Design review: an antibody Fv against a DUF86 domain-containing protein

The target is a DUF86 domain-containing protein from Eubacteriales; the sequence shown may be one domain of it: MMVADVELIRGKLTELETYVRELENLQAYTLDELRTNLPRLWSVIHGLQLSIQILLDVGNHLLADLGVKARDYTEIIDKLGEMGVLPAEFAEEIRGMAGFRNVLVHGYASLDIARVHQTLHNNLNDFLKFAHHRASGSR
The starting binder is an antibody Fv, with H: marking its heavy chain, L: its light chain, and residues numbered sequentially along each chain: VH: EVQLLESGGGLVQPGGSLRLSCAASGFTFRYSTMSWVRQAPGKGLEWVSAIKQDSRTTYYADSVKGRFTISRDNSKNTLYLQMNSLRDEDTAVYYCAKLVFLWFGGIRRDWGQGTLVTVSS VL: DIQMTQSPSSLSASVGDRVTITCQASQDISSFLNWYQQRPGKAPKLLIFEASNLETGVPSRFSGSGSGTDFTFTISSLQPEDIATYYCQQLLEIPTTFGQGTKLEIK

A model of the two together, with the target as the first chain:
């Protein structure tokens, strides 16, 4: 039994839910506002980046508990699906998070603000779905 | 495998009402954005309505606003379209569609087989 | 609303031909555009999502390109089973409008 690991993961998922709540407040921003207001864009980008990072960190920790190593962020999500930690369909639907996070961190010149806006409005529930699968699994 | 099965179409007079249903399986319905698209005989595709997973955020084409109501029952994995005050121009095959927002690989849309609504005097 | 204009509205070609269909948006839609195939009497089927990404199970003879306002759909070597009407759809904003369609026939 890994009590310390359970509390770490629970703390991370609570933090994730807090970030998702803040991102939901930012859904009030229009695409035009994100294109013309740099501080608003920064808030959305950073919130998404932090939320994705928590998901990946929790995922990698869970793989480590199973003795599984992942070489990169995309492999973390793929392995979670393969090992049955996440439903295979869900893992496939969210595997693009790794590439998206890489663009947010490293690829400012290629940043598509329209995609950031679409993600803010349509994909936040993926974080909550991830958290629910962990709460249901209790391992 | 995603499966979407529409039902509830039929013949109705102008001014009448119909309720369309779409039974969904093979995916986590409660987390998906769902929509209706229609196609009049011999015509192209026309988007009609959409509903997000929260069951409250809804969208309508101008041609159907005030007459059509989209809804969903997540416990039954079912999408609905209540159509009131039907007009001849509402005659179409109505398709149920799942909209999947991928993080970095685009927006996918899976389709049902369609149900025919005929509005005729 | 964003208007989508497809060209041509109909097209006849021989098996083995390269077929090109274009779609033009009335405003910049980035890469938020899908291509669908609708065979006679069937529901539409997704072929290409986000302008250039091939849906799983779709033959590699299908491809898409473009961004902004001008988009191209290509069949590199036409096959008999490709008889269909092809549609583009923008997904930047609601209403997520379609092009009027391109009817493809085999000579």
């Amino acid at each position: 039994m890994m009590v310390a690991d359970v509390e770490l993961i629970r703390g991370k998922l609570t933090e994730l839910e807090t970030y998702v709540r803040e991102l939901e407040n930012l859904q009030a921003y229009t695409l035009d506002e994100l294109r013309t207001n740099l501080p608003r864009l920064w808030s959305v980008i950073h919130g998404l980046q932090l939320s994705i990072q928590i998901l990946l960190d929790v995922g990698n920790h869970l793989l480590a508990d199973l003795g599984v190593k992942a070489r990169d962020y995309t492999e973390i999500i793929d392995k979670l699906g393969e090992m049955g930690v996440l439903p295979a369909e869900f893992a496939e639907e969210i595997r693009g998070m790794a590439g998206f996070r890489n663009v947010l961190v490293h690829g400012y010149a290629s940043l598509d603000i329209a995609r950031v806006h679409q993600t803010l409005h349509n994909n936040l529930n993926d974080f909550l779905k991830f958290a629910h699968h962990r709460a249901s699994g209790s391992r | 495998e995603v499966q979407l099965l529409e039902s509830g179409g039929g013949l109705v007079q102008p001014g009448g009402s119909l309720r369309l249903s779409c039974a969904a399986s093979g995916f986590t319905f409660r987390y998906s954005t769902m929509s209706w698209v229609r196609q009049a005989p011999g015509k192209g595709l026309e988007w009609v309505s959409a509903i997000k997973q929260d069951s409250r955020t809804t969208y309508y084409a101008d041609s159907v606003k005030g007459r059509f109501t989209i809804s969903r029952d997540n416990s039954k994995n079912t999408l609905y379209l209540q159509m009131n005050s039907l007009r001849d121009e509402d005659t179409a095959v109505y398709y149920c569609a799942k909209l999947v927002f991928l993080w970095f690989g685009g927006i996918r849309r899976d389709w049902g087989q369609g149900t025919l609504v005929t509005v005729s005097s | 609303d964003i208007q989508m204009t497809q060209s041509p509205s109909s097209l006849s070609a021989s098996v083995g031909d390269r077929v090109t269909i274009t779609c033009q948006a009335s405003q910049d839609i980035s890469s938020f555009l899908n291509w669908y195939q609708q065979r006679p009497g069937k529901a539409p089927k997704l072929l290409i999502f986000e302008a250039s990404n091939l849906e799983t199970g779709v033959p590699s003879r299908f491809s898409g390109s473009g961004s902004g306002t001008d988009f191209t759909f290509t069949i590199s070597s036409l096959q008999p089973e490709d008889i269909a009407t092809y549609y583009c759809q923008q997904l930047l904003e609601i209403p997520t409008t379609f092009g009027q369609g391109t009817k493809l026939e085999i000579k």

Every structure and every binding effect described here is computed; none has been measured.

Trial 1. The edit is L:F32W, in CDR-L1 of the light chain. In the starting design, which is the first working design, L:F32 lays its ring against the target's A114, R115 and Q118. Predicted change in binding for L:F32W: a decrease. The working design stays as it was. The model doesn't settle on a reliable position for the new tryptophan, so its contacts can't be read with any trust. One possible reason is size: the pocket that takes a phenylalanine may not have room for the larger indole.

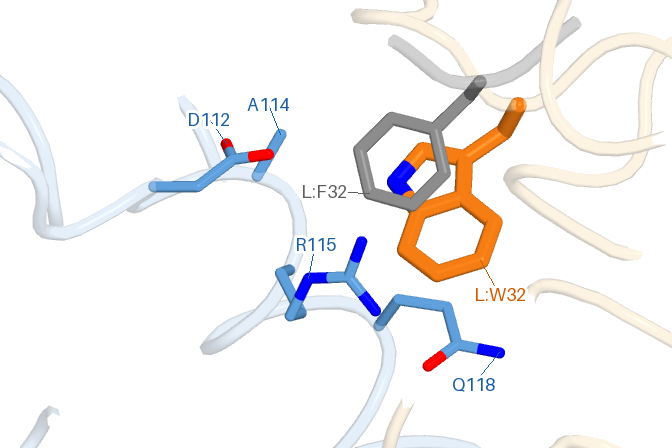
Close-up of L:F32W with the target's D112, A114, R115 and Q118; the old side chain is gray, the new one orange and the target's residues blue. Dashes in these pictures mark polar contacts in a single prediction; some don't hold up in repeat predictions, and the text doesn't count them.

Trial 2. The edit is H:F104Q, in CDR-H3. The phenylalanine sits among the target's G96, G99, F100 and V103, a mostly nonpolar patch. Predicted binding by the H:F104Q variant resembles that of the working design, which is kept. The glutamine gives up that packing. In its place, the backbone at H:104 forms a hydrogen bond to the target's R115, and the nearby H:F101 now also packs against the target's Q118. These gains may offset the lost nonpolar contact, which would fit a result that moves neither way.

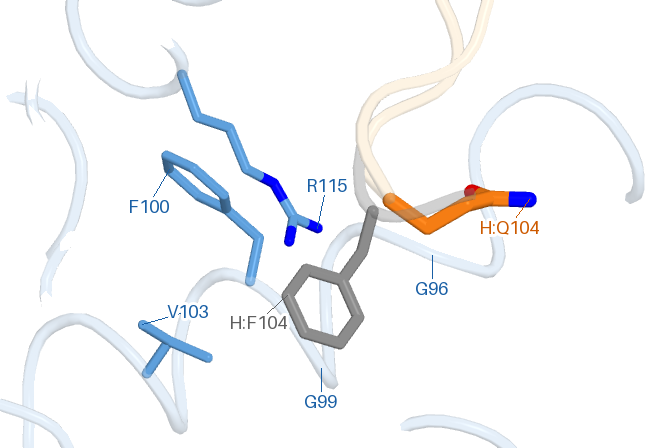
Close-up of H:F104Q with the target's G96, G99, F100, V103 and R115.

Trial 3. The edit is H:G106W, late in CDR-H3. The glycine has no side chain to offer and only grazes the target's R115. The H:G106W variant's binding to the target is predicted to underperform the working design, so the edit is dropped. Despite its size, the tryptophan finds no lasting contact with the target. The likely reason is that a large side chain has been added at a tight spot without gaining a partner, though the contacts don't show what it disturbs.

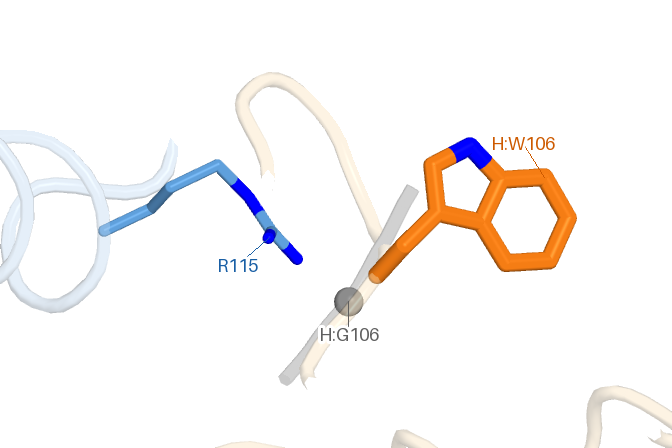
Close-up of H:G106W with the target's R115.

Trial 4. The edit is H:F27R, at the start of CDR-H1. The phenylalanine is at the edge of the interface, in slight contact with the target's E89. The H:F27R variant's modelled grip on the target is no tighter or looser than before, and the working design is unchanged. An arginine might be expected to pair with the acidic E89, but in the model it makes no steady contact with the target at all. The salt bridge between H:K98 and the target's E93 also disappears, at no visible cost. The simplest reading is that this position lies too far out to matter much.

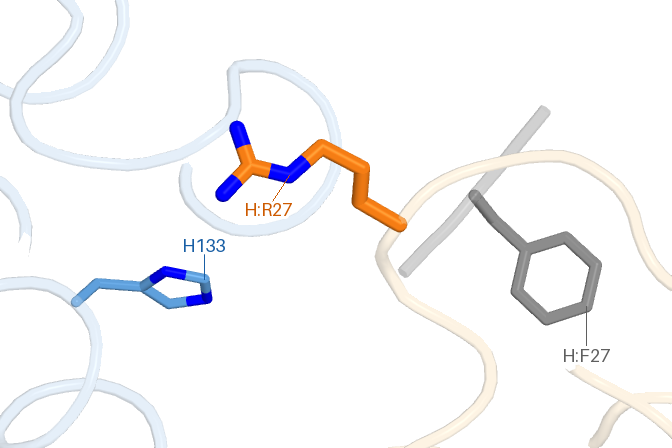
Close-up of H:F27R, with the old binder laid onto the new pose and the target's H133 drawn.

Trial 5. The edit is H:Y31W, also in CDR-H1. The tyrosine packs on the target's N125 and K129 and hydrogen-bonds to H132. Relative to the working design, the predicted affinity of this binder for the target is raised. H:Y31W is carried forward. The tryptophan keeps the packing on N125 and K129 but loses the hydrogen bond to H132. The larger aromatic surface probably makes up for that bond, since the listed contacts otherwise show no gain.

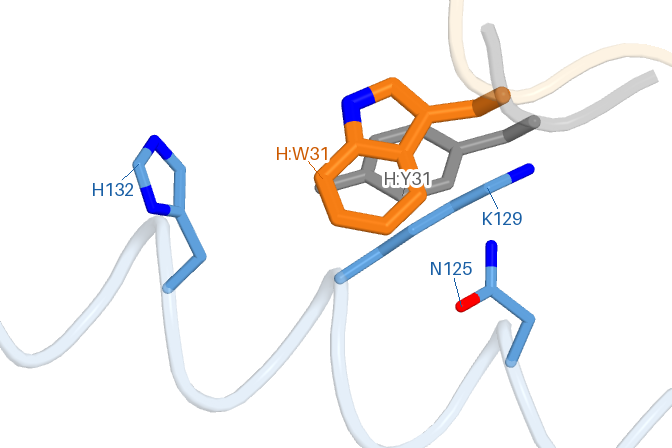
Close-up of H:Y31W with the target's N125, K129 and H132.

Trial 6. The edit is L:F32V, returning to the CDR-L1 position of trial 1, this time with a smaller side chain. The phenylalanine still packs on the target's A114, R115 and Q118. Predicted change in binding for L:F32V: a decrease. The working design keeps its phenylalanine. The valine still reaches R115 and Q118 but no longer A114, which L:L92 now covers instead. The likely reason is that valine is smaller and has no ring, so it fills less of the space. With trial 1, this means that both a larger and a smaller side chain are predicted to do worse here.

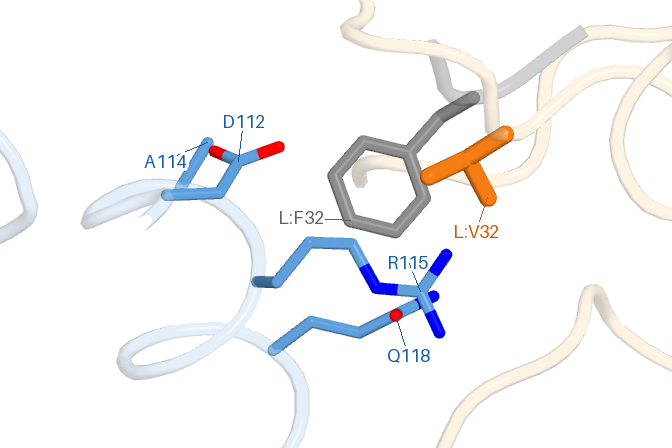
Close-up of L:F32V with the target's D112, A114, R115 and Q118.

Trial 7. The edit is H:L102F, in the middle of CDR-H3. The leucine packs on the target's E93. Predicted binding by the H:L102F variant surpasses that of the working design, and the edit is carried forward alongside H:Y31W. The phenylalanine packs on both E92 and E93. Elsewhere, H:W31 gains contact with the target's H133, and the backbones of H:W103 and the target's E93 form a hydrogen bond. The bulkier ring probably helps by covering more of the target's surface, though the changes at its neighbors may contribute too.

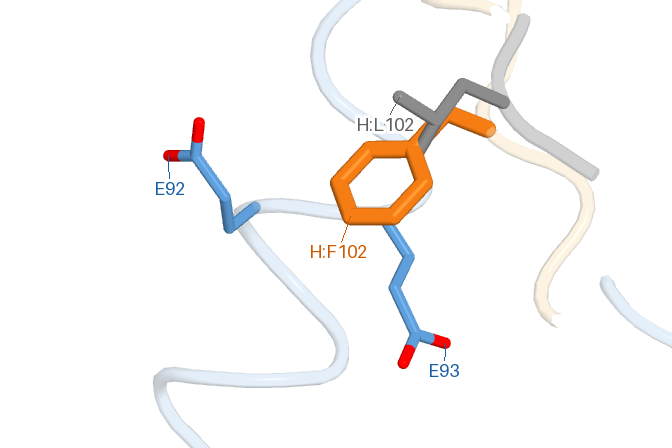
Close-up of H:L102F with the target's E92 and E93.

Trial 8. The edit is L:S30D, in CDR-L1. In the working design the serine has only a light touch on the target's A114, with the acidic D112 nearby. The L:S30D variant's binding to the target is predicted to underperform the working design by a wide margin, and the edit is dropped. The new aspartate packs on A114 but sits close to D112, which carries the same negative charge. L:D28 gains a salt bridge with the target's R35, while H:W31 loses its contact with H133. Repulsion between the two acids is the likeliest cause, and the new salt bridge evidently doesn't make up for it.

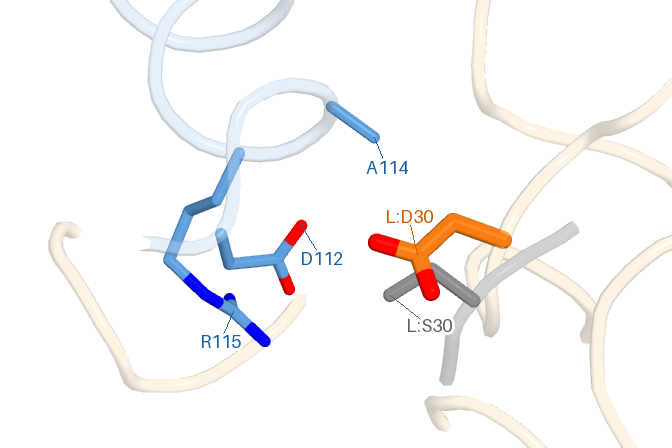
Close-up of L:S30D with the target's D112, A114 and R115.

Trial 9. The edit is H:F101D, in CDR-H3. The phenylalanine packs on the target's N122, and its backbone hydrogen-bonds to N123. The H:F101D variant's predicted grip on the target is much looser than before, so the working design stands. On paper the contacts look richer: the aspartate hydrogen-bonds to N122, packs on N122 and N123, and keeps the backbone bond to N123, while the backbone of L:L92 gains a hydrogen bond to Q118. The contacts therefore don't explain the loss. It may come from replacing a nonpolar ring with a charged group, a cost that a contact list doesn't show.

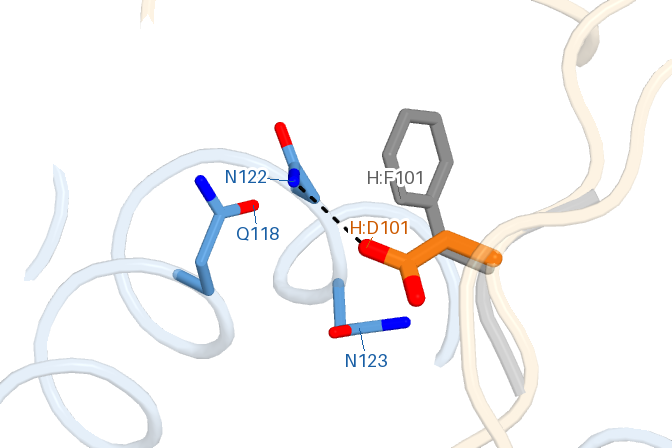
Close-up of H:F101D with the target's Q118, N122 and N123.

Trial 10. The edit is L:L91Q, in CDR-L3. The leucine is only in marginal contact with the target's Q118. Relative to the working design, the modelled affinity of this binder for the target is lowered, and the leucine stays. The backbone at L:91 now hydrogen-bonds to Q118, but two heavy-chain contacts are lost: the backbone bond between H:W103 and E93, and the packing of H:F104 on G96. A polar side chain may suit this spot less well than a nonpolar one, though the contacts leave the cause open.

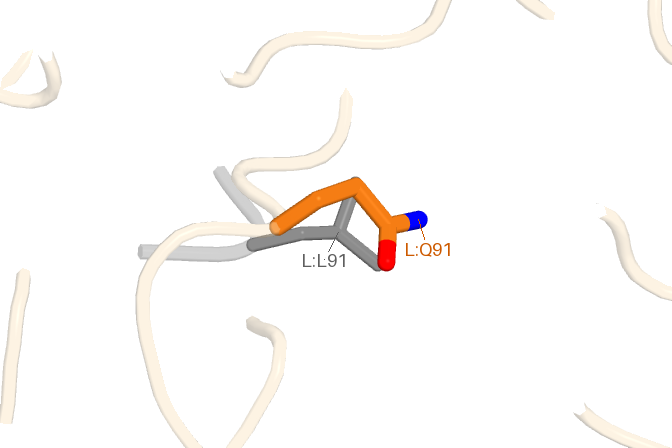
Close-up of L:L91Q; no target residue is close enough to be drawn.

Trial 11. The edit is H:Q53R, in CDR-H2. The glutamine hydrogen-bonds to the target's N125 and packs against it. Predicted change in binding for H:Q53R: a decrease. The edit is not kept. The arginine makes the same two contacts with N125, so nothing is lost at the position itself, though H:W31 no longer packs on H133. A plausible reason is charge: the target's K129 is in this neighborhood, and a second positive group may be unwelcome there.

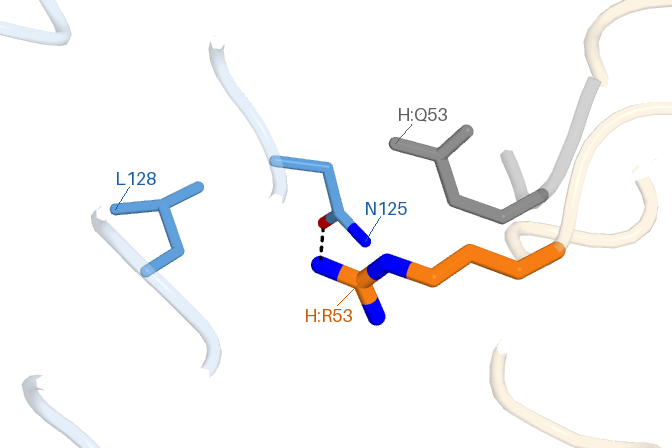
Close-up of H:Q53R with the target's N125 and L128.

Trial 12. The edit is H:F104V, at the CDR-H3 position of trial 2. In the current working design the phenylalanine packs on the target's G96, G99, F100, V103 and R115. Predicted binding by the H:F104V variant trails that of the working design, which keeps its phenylalanine. The valine reaches only G96. H:F102 also loses E92, and H:W103 loses its backbone bond with E93, while L:D28 gains a salt bridge with R35. The smaller side chain probably leaves much of the nonpolar patch uncovered, without the backbone bond to R115 that accompanied the glutamine in trial 2.

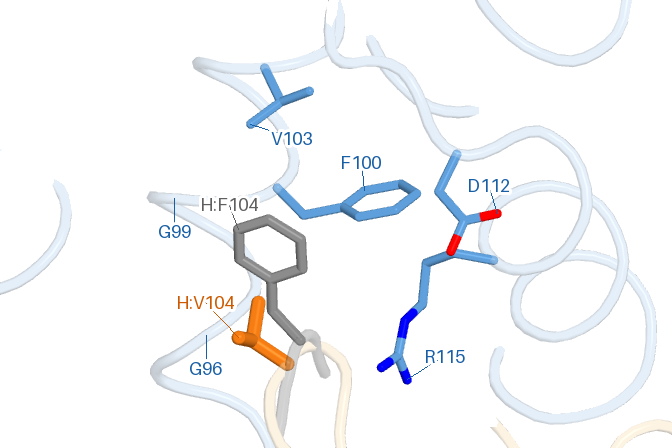
Close-up of H:F104V with the target's G96, G99, F100, V103, D112 and R115.

Trial 13. The edit is L:D28N, in CDR-L1. The aspartate is within slight reach of the target's R35. The L:D28N variant's binding to the target is predicted to parallel the working design, so nothing is carried forward. The asparagine makes no steady contact with the target, and H:W31 loses its packing on H133. Removing the negative charge probably costs little because its contact with R35 was so slight to begin with.

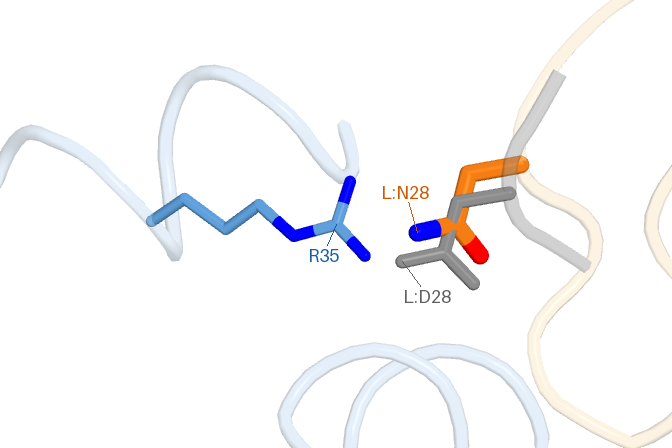
Close-up of L:D28N with the target's R35.

Trial 14. The edit is H:F101W, at the position of trial 9. The phenylalanine packs on the target's N122, with its backbone hydrogen-bonded to N123. The H:F101W variant's modelled grip on the target is no tighter or looser than before, and the working design is unchanged. The tryptophan keeps both contacts, though H:W31 again loses H133. The likely reason for the even result is that one nonpolar aromatic side chain has replaced another.

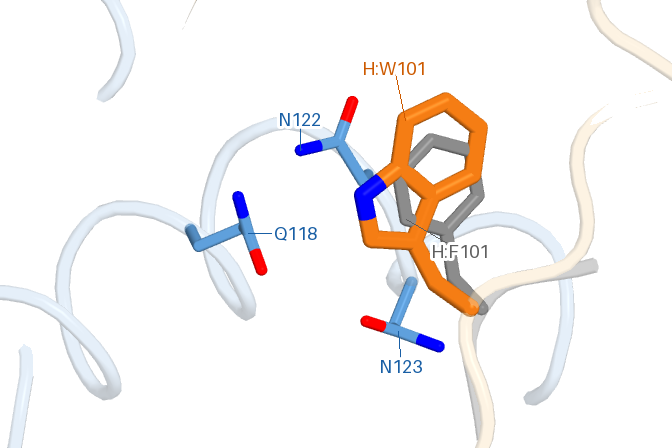
Close-up of H:F101W with the target's Q118, N122 and N123.

Trial 15. The edit is H:W103V, in CDR-H3. The tryptophan has the widest reach of any binder residue: it packs on the target's I52, I94, G96, M97, F100, T119, N123 and F127, hydrogen-bonds to D126, and shares a backbone-to-backbone hydrogen bond with E93. Relative to the working design, the predicted affinity of this binder for the target is lowered, and the tryptophan stays. The valine keeps the backbone bond to E93 and still packs on I94, G96, M97 and N123, but the other contacts are gone. It is probably too small to fill the space, and it can't replace the bond to D126.

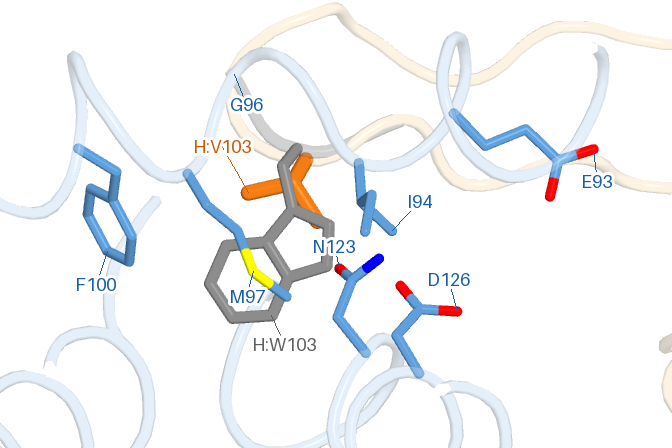
Close-up of H:W103V with the target's E93, I94, G96, M97, F100, N123 and D126.

Trial 16. The edit is H:Q53D, at the position of trial 11. The glutamine hydrogen-bonds to the target's N125 and packs on it. Predicted change in binding for H:Q53D: an increase. The edit is carried forward. The aspartate forms a salt bridge with K129 and packs on N125 and K129, while its backbone hydrogen-bonds to N125. The backbone of L:L92 also gains a bond to Q118. The aspartate sits near the target's D126, a like charge that should count against it, but the attraction to K129 probably outweighs that.

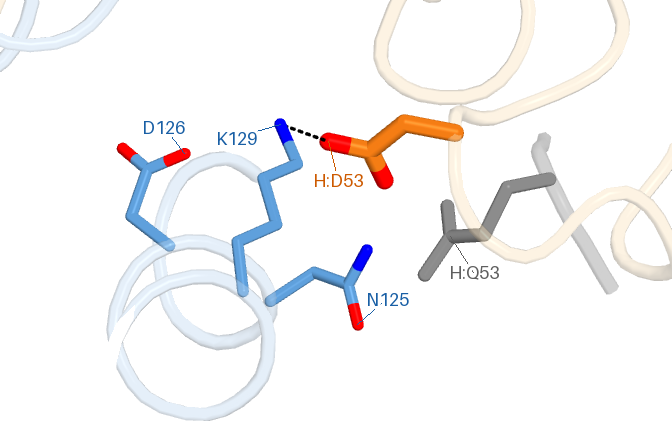
Close-up of H:Q53D with the target's N125, D126 and K129.

The best design of the run is therefore the one that carries H:Y31W, H:L102F and H:Q53D. It is predicted to bind far better than the starting design, with a confidently modelled interface: VH: EVQLLESGGGLVQPGGSLRLSCAASGFTFRWSTMSWVRQAPGKGLEWVSAIKDDSRTTYYADSVKGRFTISRDNSKNTLYLQMNSLRDEDTAVYYCAKLVFFWFGGIRRDWGQGTLVTVSS VL: DIQMTQSPSSLSASVGDRVTITCQASQDISSFLNWYQQRPGKAPKLLIFEASNLETGVPSRFSGSGSGTDFTFTISSLQPEDIATYYCQQLLEIPTTFGQGTKLEIK

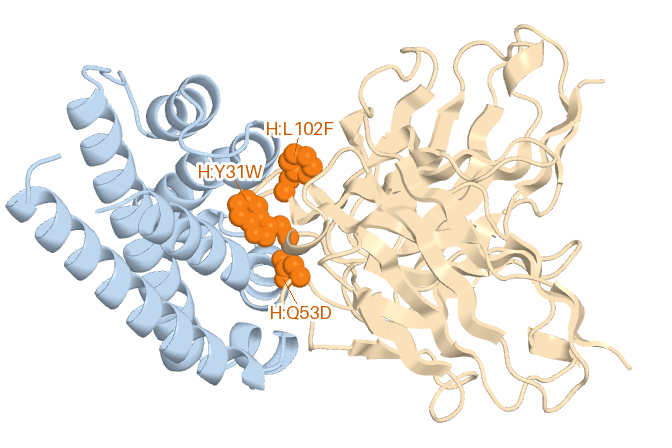
The whole final complex, with the target in pale blue, the binder in pale orange and the side chains that differ from the start as orange spheres.

What this target wants from a binder, as far as the predictions go, is a heavy chain rich in aromatic side chains, with charges placed to oppose its own. H:W103 is the broadest anchor, in a largely nonpolar pocket around I94, M97, F100 and F127; the one smaller replacement tried, valine, is predicted to be worse. H:101 favors an aromatic side chain, with phenylalanine and tryptophan about equal and aspartate far worse. At H:102, phenylalanine is favored over leucine, and at H:31, tryptophan over tyrosine. H:104 is less clear-cut: valine loses ground, but glutamine held even in the earlier starting design, so an aromatic ring there looks useful rather than essential.

Charge matters most near K129 and D112. Beside K129, H:53 favors aspartate over glutamine, and glutamine over arginine. Beside D112, L:30 should not be acidic; the serine is the safer choice. On the light chain, L:32 favors phenylalanine over both tryptophan and valine, and L:91 favors leucine over glutamine, for reasons the contacts leave unclear. H:27 and L:28 tolerated the single edit tried at each, so they look like poor places to seek large gains. A bulky tryptophan at H:106 is best avoided. H:K52, which hydrogen-bonds to the backbone of H121, and L:E50, which forms a salt bridge with R115, look useful in the model but were never varied, so their importance remains untested even by prediction.